# Nanobody substitutions against a bacterial periplasmic heavy metal sensor

The target is a bacterial periplasmic heavy metal sensor, possibly a single domain of the full protein. Its binding site is mostly helical and mixes leucines with charged and polar side chains.

Target sequence: MGEELKKDRAESKRHMDNLKAELAKDSPDRVRIHEAINKMEAINTLIHLRRIDSLLDLRQLLTPKQREKFKRLGEKREHAMKKEGKKPRR

Starting nanobody (VHH): QVQLVESGGGSVQAGGSLRLSCAASGRGFRIKPMAWFRQAPGKERENVAVISDYLDYTYYAESVKGRFTISRDNAKNTVYLQMNSLKPEDTAVYYCAAVAVDTRLGIGARGEVYWGQGTQVTVSS

Computed backbone of the complex, before any changes:
């Protein structure tokens, strides 16, 4: 898990760097800009999917009571993120 | 395919400590969350502690909270259970469990639960 996340974040940064380099040109290529953004968002989607899959796998080891506590923690984290206006880090 | 091997069980006096280990192995599988369960004579198997592979989330049964600590070494796919202040009521067969997923199935593949053979813990008065 940690190695995959590290690789995904590095790849996302590479696309961000490519985007910045293209925007710095006198005549930026709009197609390259769109491609960089789309690739970054695809990686972010994969990160989120892996996070959700990990939570679903964790549920398989929890009792119903533990699953209820887990659900409330998830709701609490979502509310805190909305209040602070920041995205989950991972 | 996926094997879980427990060790560290044994007999100890009340108030003593034990540390259980469970190594998970399986070529082509990624080991995800891991847990300890226990089953005392005449009782159903119960969850003792769980540890996540992603956010280091931990959960403990109320009866062991503050006395037991679950931890893992991801490089070794090994989970530990440090059991302190042991009581006769902690006497049970302790089982390691893990969710493992076949890495060839891609993202979204459902993990399956695998179990170890168990290790006996006996706490004397």
């Amino acid at each position: 898990m940690g190695e995959e996340l590290k690789k995904d974040r590095a790849e996302s940064k590479r696309h961000m760097d490519n985007l910045k380099a293209e925007l710095a040109k006198d005549s930026p290529d709009r197609v390259r800009i769109h491609e960089a953004i789309n690739k970054m968002e695809a990686i972010n989607t994969l990160i989120h999917l892996r996070r959700i899959d990990s939570l679903l796998d964790l549920r398989q080891l929890l009792t119903p009571k533990q699953r209820e506590k887990f659900k409330r923690l998830g709701e609490k984290r979502e509310h805190a993120m909305k209040k602070e206006g920041k995205k989950p880090r991972r | 395919q996926v094997q879980l091997v427990e060790s560290g069980g044994g007999s100890v006096q009340a108030g003593g400590s034990l540390r259980l280990s469970c190594a998970a192995s399986g070529r082509g599988f990624r080991i995800k969350p891991m847990a300890w369960f226990r089953q005392a004579p005449g009782k159903e198997r119960e969850n003792v502690a769980v540890i996540s592979d992603y956010l280091d989330y931990t959960y403990y049964a109320e009866s062991v909270k503050g006395r037991f600590t679950i931890s893992r070494d991801n490089a070794k796919n090994t989970v530990y259970l440090q059991m302190n202040s042991l009581k006769p009521e902690d006497t049970a067969v302790y089982y390691c469990a893990a969710v493992a997923v076949d890495t060839r199935l891609g993202i979204g593949a459902r993990g399956e639960v695998y179990w170890g053979q168990g290790t006996q813990v006996t706490v004397s008065s």

All structures and outcomes here are computed predictions, not measurements, and real binding may differ. Numbering runs sequentially along each chain and follows no antibody scheme. Each mutant is compared with its parent, the best design up to that point.

## Lys32Leu

Lys32, in the binder's CDR1, lies against target Asp57 and forms a salt bridge with it. Leucine leaves the modelled interaction about as strong, and the parent stays. Leu32 only grazes Asp57, and binder Arg30 comes near the like-charged target Arg50. The salt bridge appears dispensable.

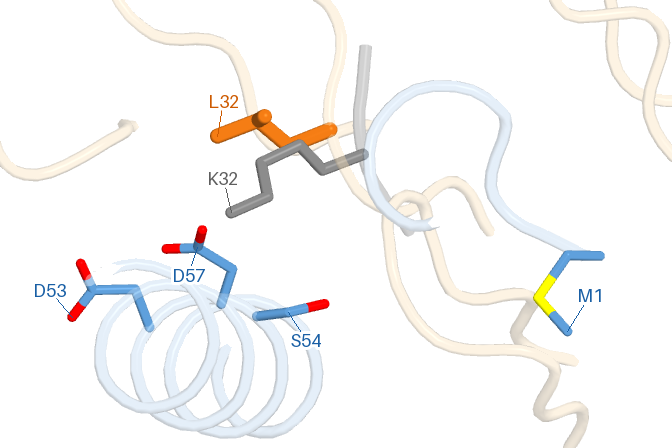
Lys32Leu beside target Asp53, Ser54 and Asp57, with the old side chain gray, the new one orange and target residues blue. Throughout, dashed lines are the polar contacts of just the one model drawn; some don't hold up in repeat predictions, and the text doesn't count them.

## Lys32Tyr

Tyrosine replaces the same lysine, the partner of target Asp57. There is no clear predicted gain or loss, so lysine remains. Tyr32 meets target Met1 and binder Tyr54 reaches target Leu55 and Leu58, while binder Val50 leaves target Leu61. These changes may cancel out.

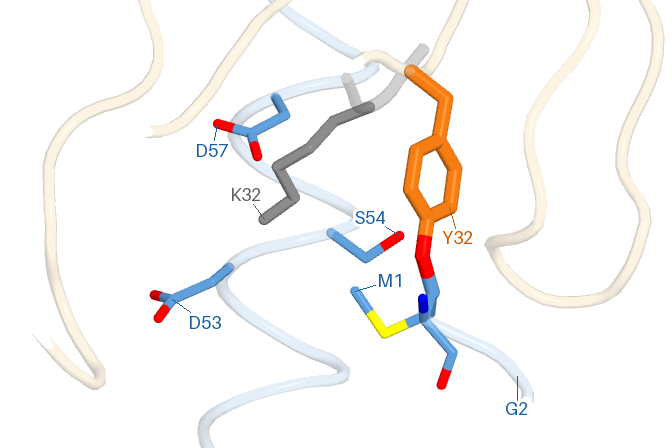
Lys32Tyr with target Met1, Gly2 and Asp57.

## Tyr57Met

Tyr57 in CDR2 rests on target Leu58. With methionine, the modelled interaction is essentially unchanged, and the substitution is not kept. Met57 touches target Phe70 instead, apparently trading one hydrophobic contact for another.

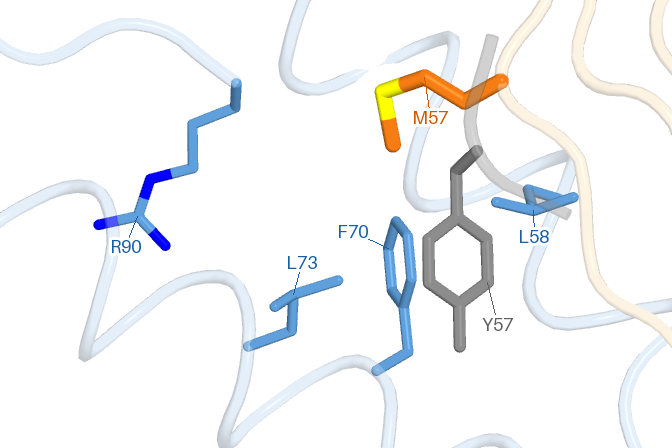
Tyr57Met with target Leu58, Phe70 and Leu73.

## Pro33Leu, Gly111Asn and Val113Trp

Pro33 in CDR1 covers target Asp57, Leu58 and Leu61. In CDR3, the Gly111 backbone hydrogen-bonds to target Gln60, and Val113 touches Gln60 and Leu61. Enlarging all three gives a predicted loss. The mutant cannot be placed reliably on the target, so crowding is only a guess at the cause.

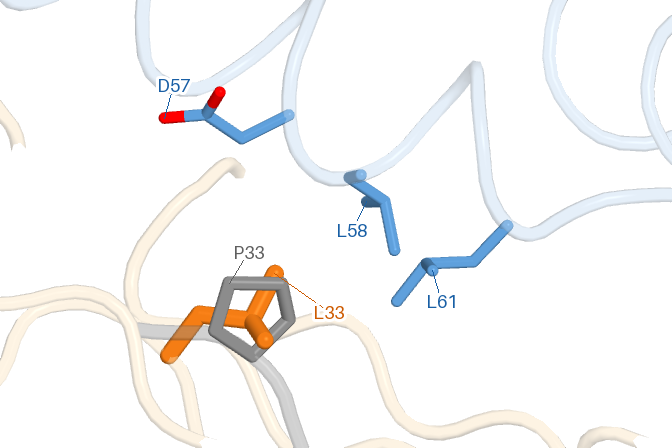
Pro33Leu with target Asp57, Leu58 and Leu61.

## Pro33Trp, Val50Leu and Gly111Asp

This mutant changes Pro33 and CDR2's Val50, which both touch target Leu61, and Gly111, which bonds to target Gln60. The modelled interaction gets much weaker. No dependable arrangement of the complex emerges, leaving the effects of added bulk and charge unresolved.

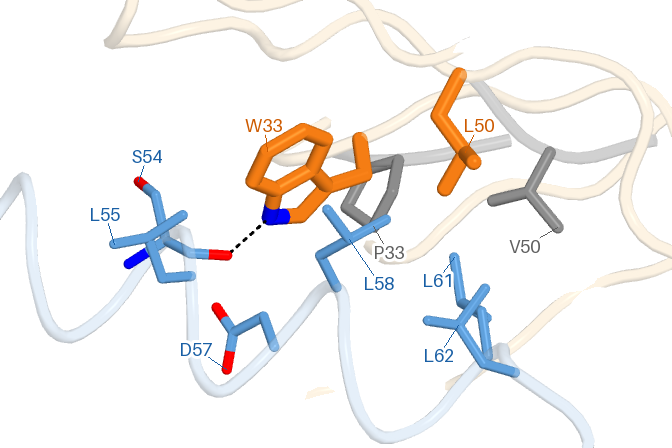
Pro33Trp and Val50Leu with target Asp57, Leu58, Leu61 and Leu62.

## Leu55Gln

The binder's Leu55, in CDR2, just brushes target Arg51. Glutamine makes little difference to the modelled interaction, and leucine stays. Gln55 has no consistent partner, suggesting that this position is peripheral in this parent.

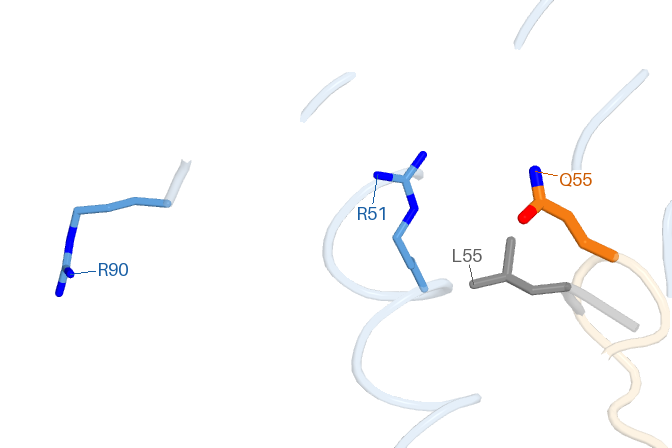
Leu55Gln with target Arg51 and Arg90.

## Pro33Phe, Tyr54Phe and Arg110Ile

Pro33 sits over target Asp57, Leu58 and Leu61, CDR2's Tyr54 meets target Arg51 and Ser54, and CDR3's Arg110 skims target Gln60. Substituting them together brings a large predicted loss. The structure is too uncertain to explain it, though this is another setback involving a bigger residue at position 33.

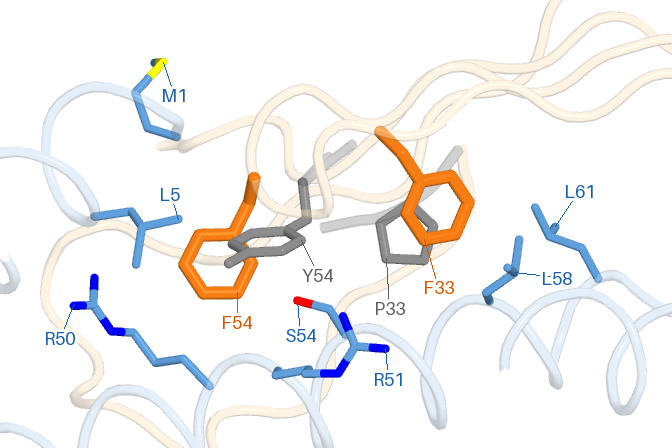
Tyr54Phe and Pro33Phe with target Arg51, Ser54, Leu58 and Leu61.

## Val113Ile

Isoleucine adds one carbon to Val113, which touches target Gln60 and Leu61. The modelled interaction holds level, and valine is retained. Ile113 keeps both partners. New contacts from binder Asn47 to target Thr63 and from binder Tyr59 to target Leu62 seem to add little.

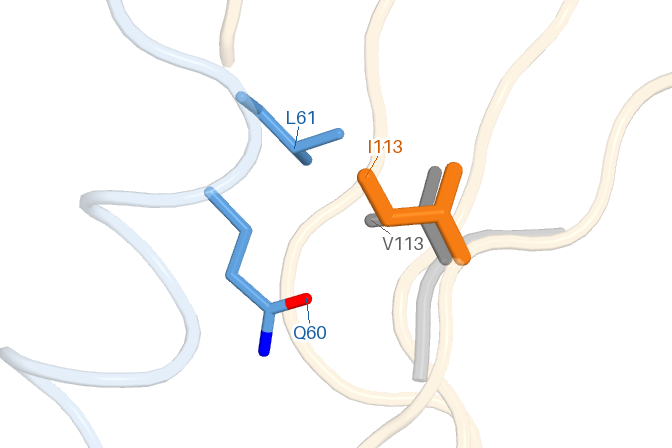
Val113Ile with target Gln60 and Leu61.

## Val99His

Val99 in CDR3 sits against target Asp57 and Leu61. With histidine there, the modelled interaction gets weaker. His99 contacts Asp57 and Gln60 but leaves Leu61, and binder Gly111 loses its hydrogen bond to Gln60. A larger polar ring probably fits beside the leucine less well than a compact hydrophobic group.

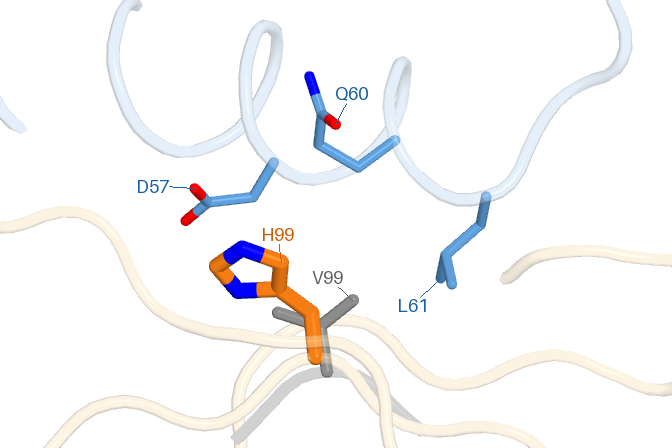
Val99His with target Asp57, Gln60 and Leu61.

## Ile107Glu

Ile107 in CDR3 makes only glancing contact with target Leu49 and Asp53. Glutamate brings a predicted gain, and this mutant becomes the parent. Glu107 lies along target Leu46 and Arg50 and forms a salt bridge with the arginine. A complementary charge likely makes a loosely engaged position useful.

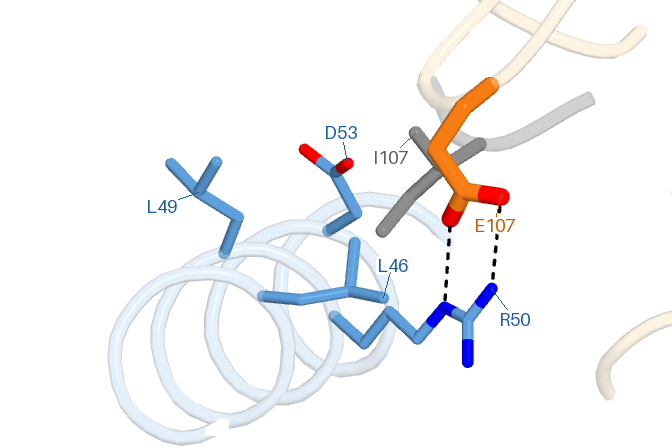
Ile107Glu with target Leu46, Leu49, Arg50 and Asp53.

## Tyr59Asn, Ala97Leu and Val99Lys

In the new parent, CDR2's Tyr59 touches target Gln66, CDR3's Ala97 grazes target Leu61, and Val99 meets target Asp57, Gln60 and Leu61. The predicted loss from changing all three is large. Leu97 reaches Leu61, and Lys99 forms a salt bridge with Asp57 and a hydrogen bond with Gln60. However, Asn59 disengages and binder Gly111 loses its bond to Gln60. As with histidine, a polar residue at 99 may displace more than it supplies, though its effect is not isolated here.

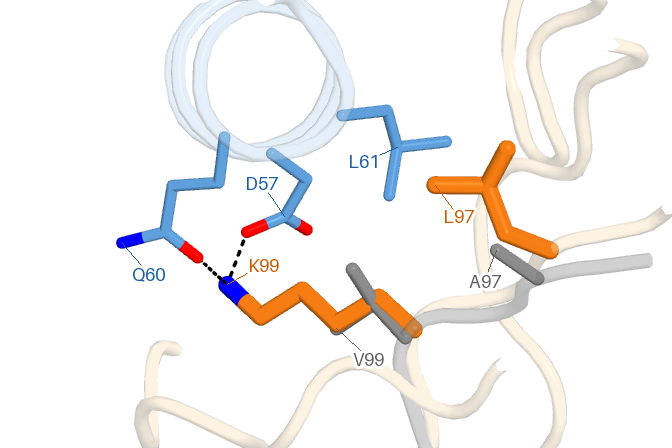
Val99Lys and Ala97Leu with target Asp57, Gln60 and Leu61.

## Ser52Asp, Tyr54Leu and Arg110Pro

Ser52 in CDR2 hydrogen-bonds to target Ser54, and Arg110 skims target Gln60. Binder Tyr54 now lies among target Glu4, Leu5, Arg50 and Arg51 and hydrogen-bonds to Asp8. The three substitutions weaken the modelled interaction. Asp52 and Pro110 hardly reach the target, Leu54 keeps only Leu5, and binder Val50 leaves target Leu58 and Leu61. Reduced CDR2 packing is a plausible cause.

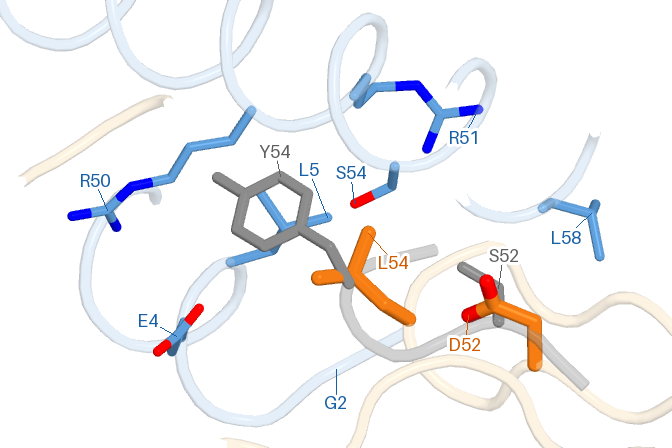
Tyr54Leu and Ser52Asp with target Glu4, Leu5, Arg50 and Ser54.

## Tyr54Arg, Tyr57Met and Gly108Lys

Tyr54 spans the target's N-terminal helix and its Arg50 region, Tyr57 rests on target Leu58, and CDR3's Gly108 brushes target Asp53. This mutant shows a large predicted loss. Arg54 pairs with target Glu4 but sits near Arg50, against which binder Glu107 no longer packs. Met57 touches target Leu55 and Leu58, and Lys108 finds no stable partner. Since Tyr57Met alone is neutral in the earlier parent, suspicion falls on the lost ring at 54 and the added positive charges.

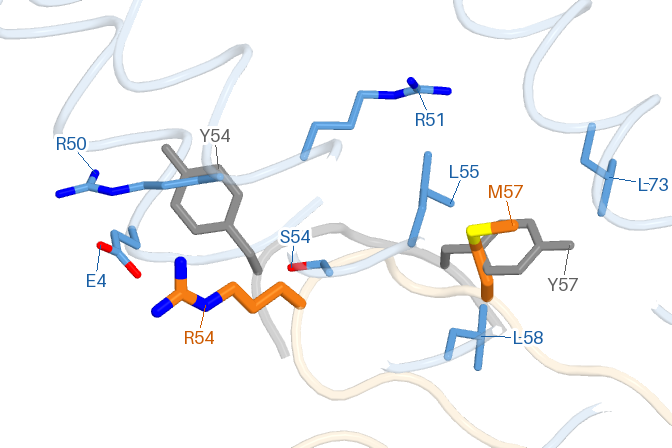
Tyr54Arg and Tyr57Met with target Glu4, Arg50, Leu55 and Leu58.

## Arg30Ile, Pro33Ala and Tyr54Leu

Arg30 in CDR1 forms a salt bridge with target Glu4, which Tyr54 also touches, while Pro33 covers target Asp57, Leu58 and Leu61. The modelled interaction gets weaker with these smaller residues. Ile30 disengages, Ala33 keeps only Leu58, and Leu54 makes marginal contacts. Binder Ala35 and Val50 also leave Leu61, so the hydrophobic surface is probably less well covered.

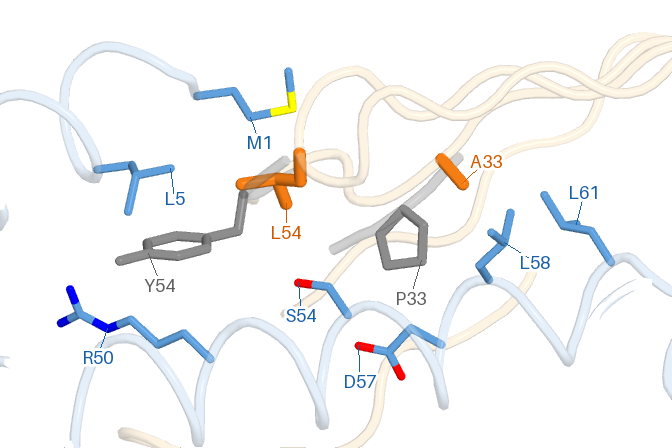
Tyr54Leu and Pro33Ala with target Leu5, Arg50, Leu58 and Leu61.

## Pro33Ile, Ser52Phe and Val113Asn

Pro33 lies on target Asp57, Leu58 and Leu61, Ser52 hydrogen-bonds to target Ser54, and Val113 touches target Gln60 and Leu61. The result is a large predicted gain, and all three substitutions join Glu107 in the parent.

Ile33 keeps proline's partners, Phe52 spreads over target Ser54, Leu55 and Leu58, and Asn113 retains valine's contacts while hydrogen-bonding to the backbone and side chain of Gln60. Framework Phe37 meets target Leu62, and the backbones of binder Arg45 and Asp53 bond to target Gln66 and Gly2, respectively. Binder Asn47 gives up its bonds to Leu61 and Gln66. Better leucine coverage and polar pairing likely help, but no single substitution can take the credit.

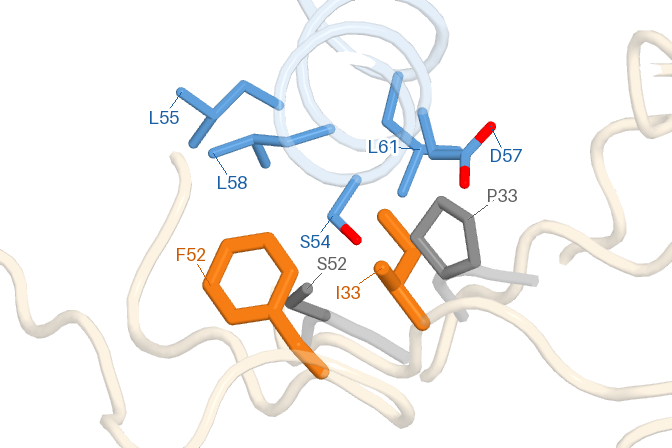
Pro33Ile and Ser52Phe with target Ser54, Leu55, Asp57, Leu58 and Leu61.

## Gly111Val

Valine adds a branched side chain at Gly111, whose backbone bonds to target Gln60. A predicted loss follows. The hydrogen bond disappears, binder Ile33 leaves target Leu61, and Glu107 stops packing against target Leu46 and Arg50. Glycine probably permits a loop shape or close approach that valine cannot.

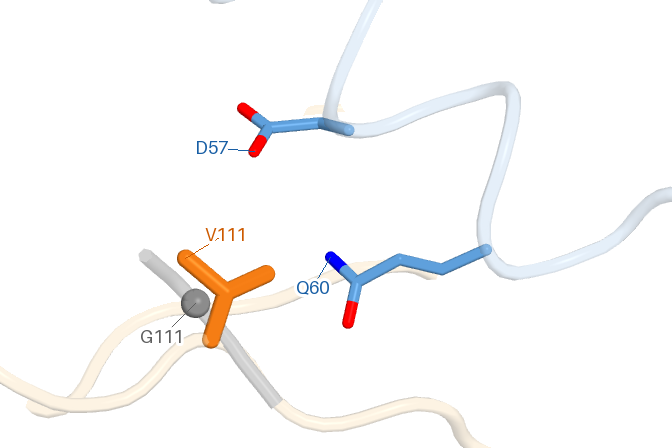
Gly111Val with target Asp57 and Gln60.

## Tyr54Leu, Tyr57Phe and Glu107Pro

In this parent, Tyr54 contacts target Glu4, Leu5, Asp8 and Arg50, Tyr57 grazes target Met1 and Leu55, and Glu107 pairs with Arg50. Replacing them makes the modelled interaction much weaker. Leu54 keeps only Arg50, Pro107 disengages, and binder Asp56 loses its salt bridge to target Arg9. Phe57 finds target Phe70, Leu73 and Arg77, apparently too little to compensate.

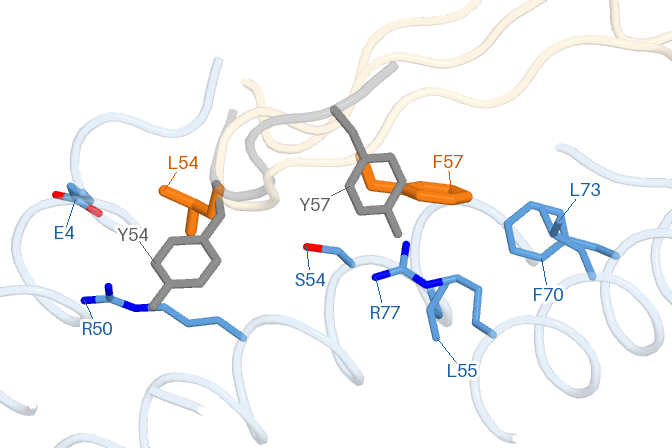
Tyr54Leu and Tyr57Phe with target Arg50, Phe70, Leu73 and Arg77.

## Phe52Asp

Aspartate replaces the Phe52 ring that covers target Ser54, Leu55 and Leu58. The predicted loss is large. Asp52 scarcely reaches Ser54, binder Ile33 leaves target Leu61, and binder Asp53 loses its backbone bond to target Gly2. A short, charged group likely suits this leucine patch poorly, consistent with the earlier mutant containing Ser52Asp.

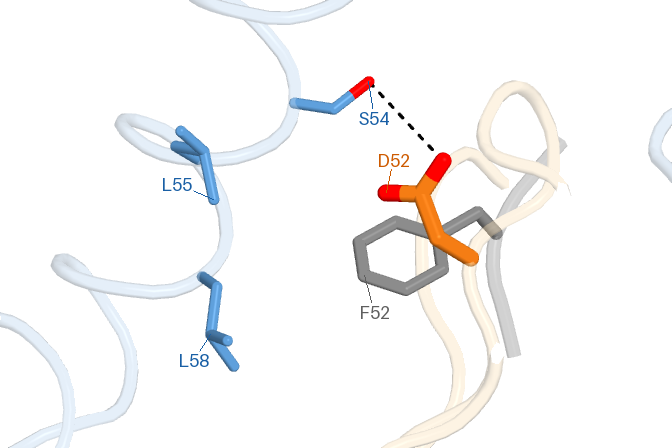
Phe52Asp with target Ser54, Leu55 and Leu58.

## Tyr54Phe

This substitution removes the hydroxyl from Tyr54, which hydrogen-bonds to target Asp8 and touches Glu4, Leu5 and Arg50. The modelled interaction gets weaker, so tyrosine stays. Phe54 nestles among target Glu4, Leu5, Ile47, Arg50 and Arg51, but the Asp8 bond is gone, as is the packing of binder Glu107 against Arg50. The hydroxyl appears to matter even when the ring is well surrounded.

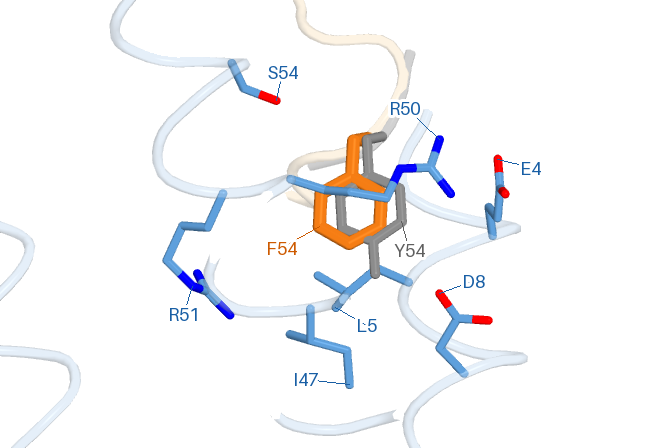
Tyr54Phe with target Glu4, Leu5, Asp8, Ile47 and Arg50.

## The design with Pro33Ile, Ser52Phe, Ile107Glu and Val113Asn

The best design carries these four substitutions. Its modelled interaction is much stronger than that of the starting nanobody, and its interface is predicted with moderate confidence.

Final sequence: QVQLVESGGGSVQAGGSLRLSCAASGRGFRIKIMAWFRQAPGKERENVAVIFDYLDYTYYAESVKGRFTISRDNAKNTVYLQMNSLKPEDTAVYYCAAVAVDTRLGEGARGENYWGQGTQVTVSS

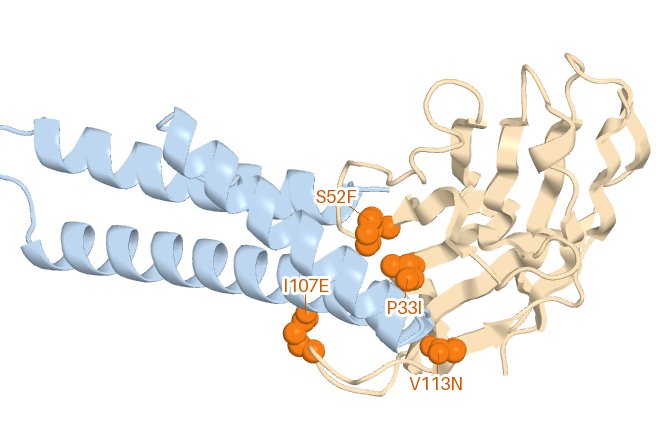
The final complex, with the target pale blue, the binder pale orange and side chains that differ from the start as orange spheres.

The predictions favor a binder that covers target Leu55, Leu58, Leu61 and Leu62 with hydrophobic side chains. Phe52, Ile33 and a compact Val99 do this, supported by Val50 and framework Phe37 and Trp115. Single substitutions back the preference at 52 and 99, whereas Ile33 is tested only in combination.

Around that patch, they favor matched polar groups: glutamate at 107 for target Arg50, tyrosine at 54 with its hydroxyl for target Asp8, and glycine at 111 for a backbone bond to target Gln60. Asn113 also bonds to Gln60, although its separate contribution is unknown. Binder positions 32, 55 and 57 tolerate the single substitutions tried in the starting design.

The predictions disfavor aspartate at 52, larger polar residues at 99, and replacing Tyr54 or Gly111. Leucine or aromatic residues at 33 also deserve caution, though that evidence comes only from combined substitutions. A new salt bridge seems most useful when it leaves the existing packing and backbone hydrogen bonds intact.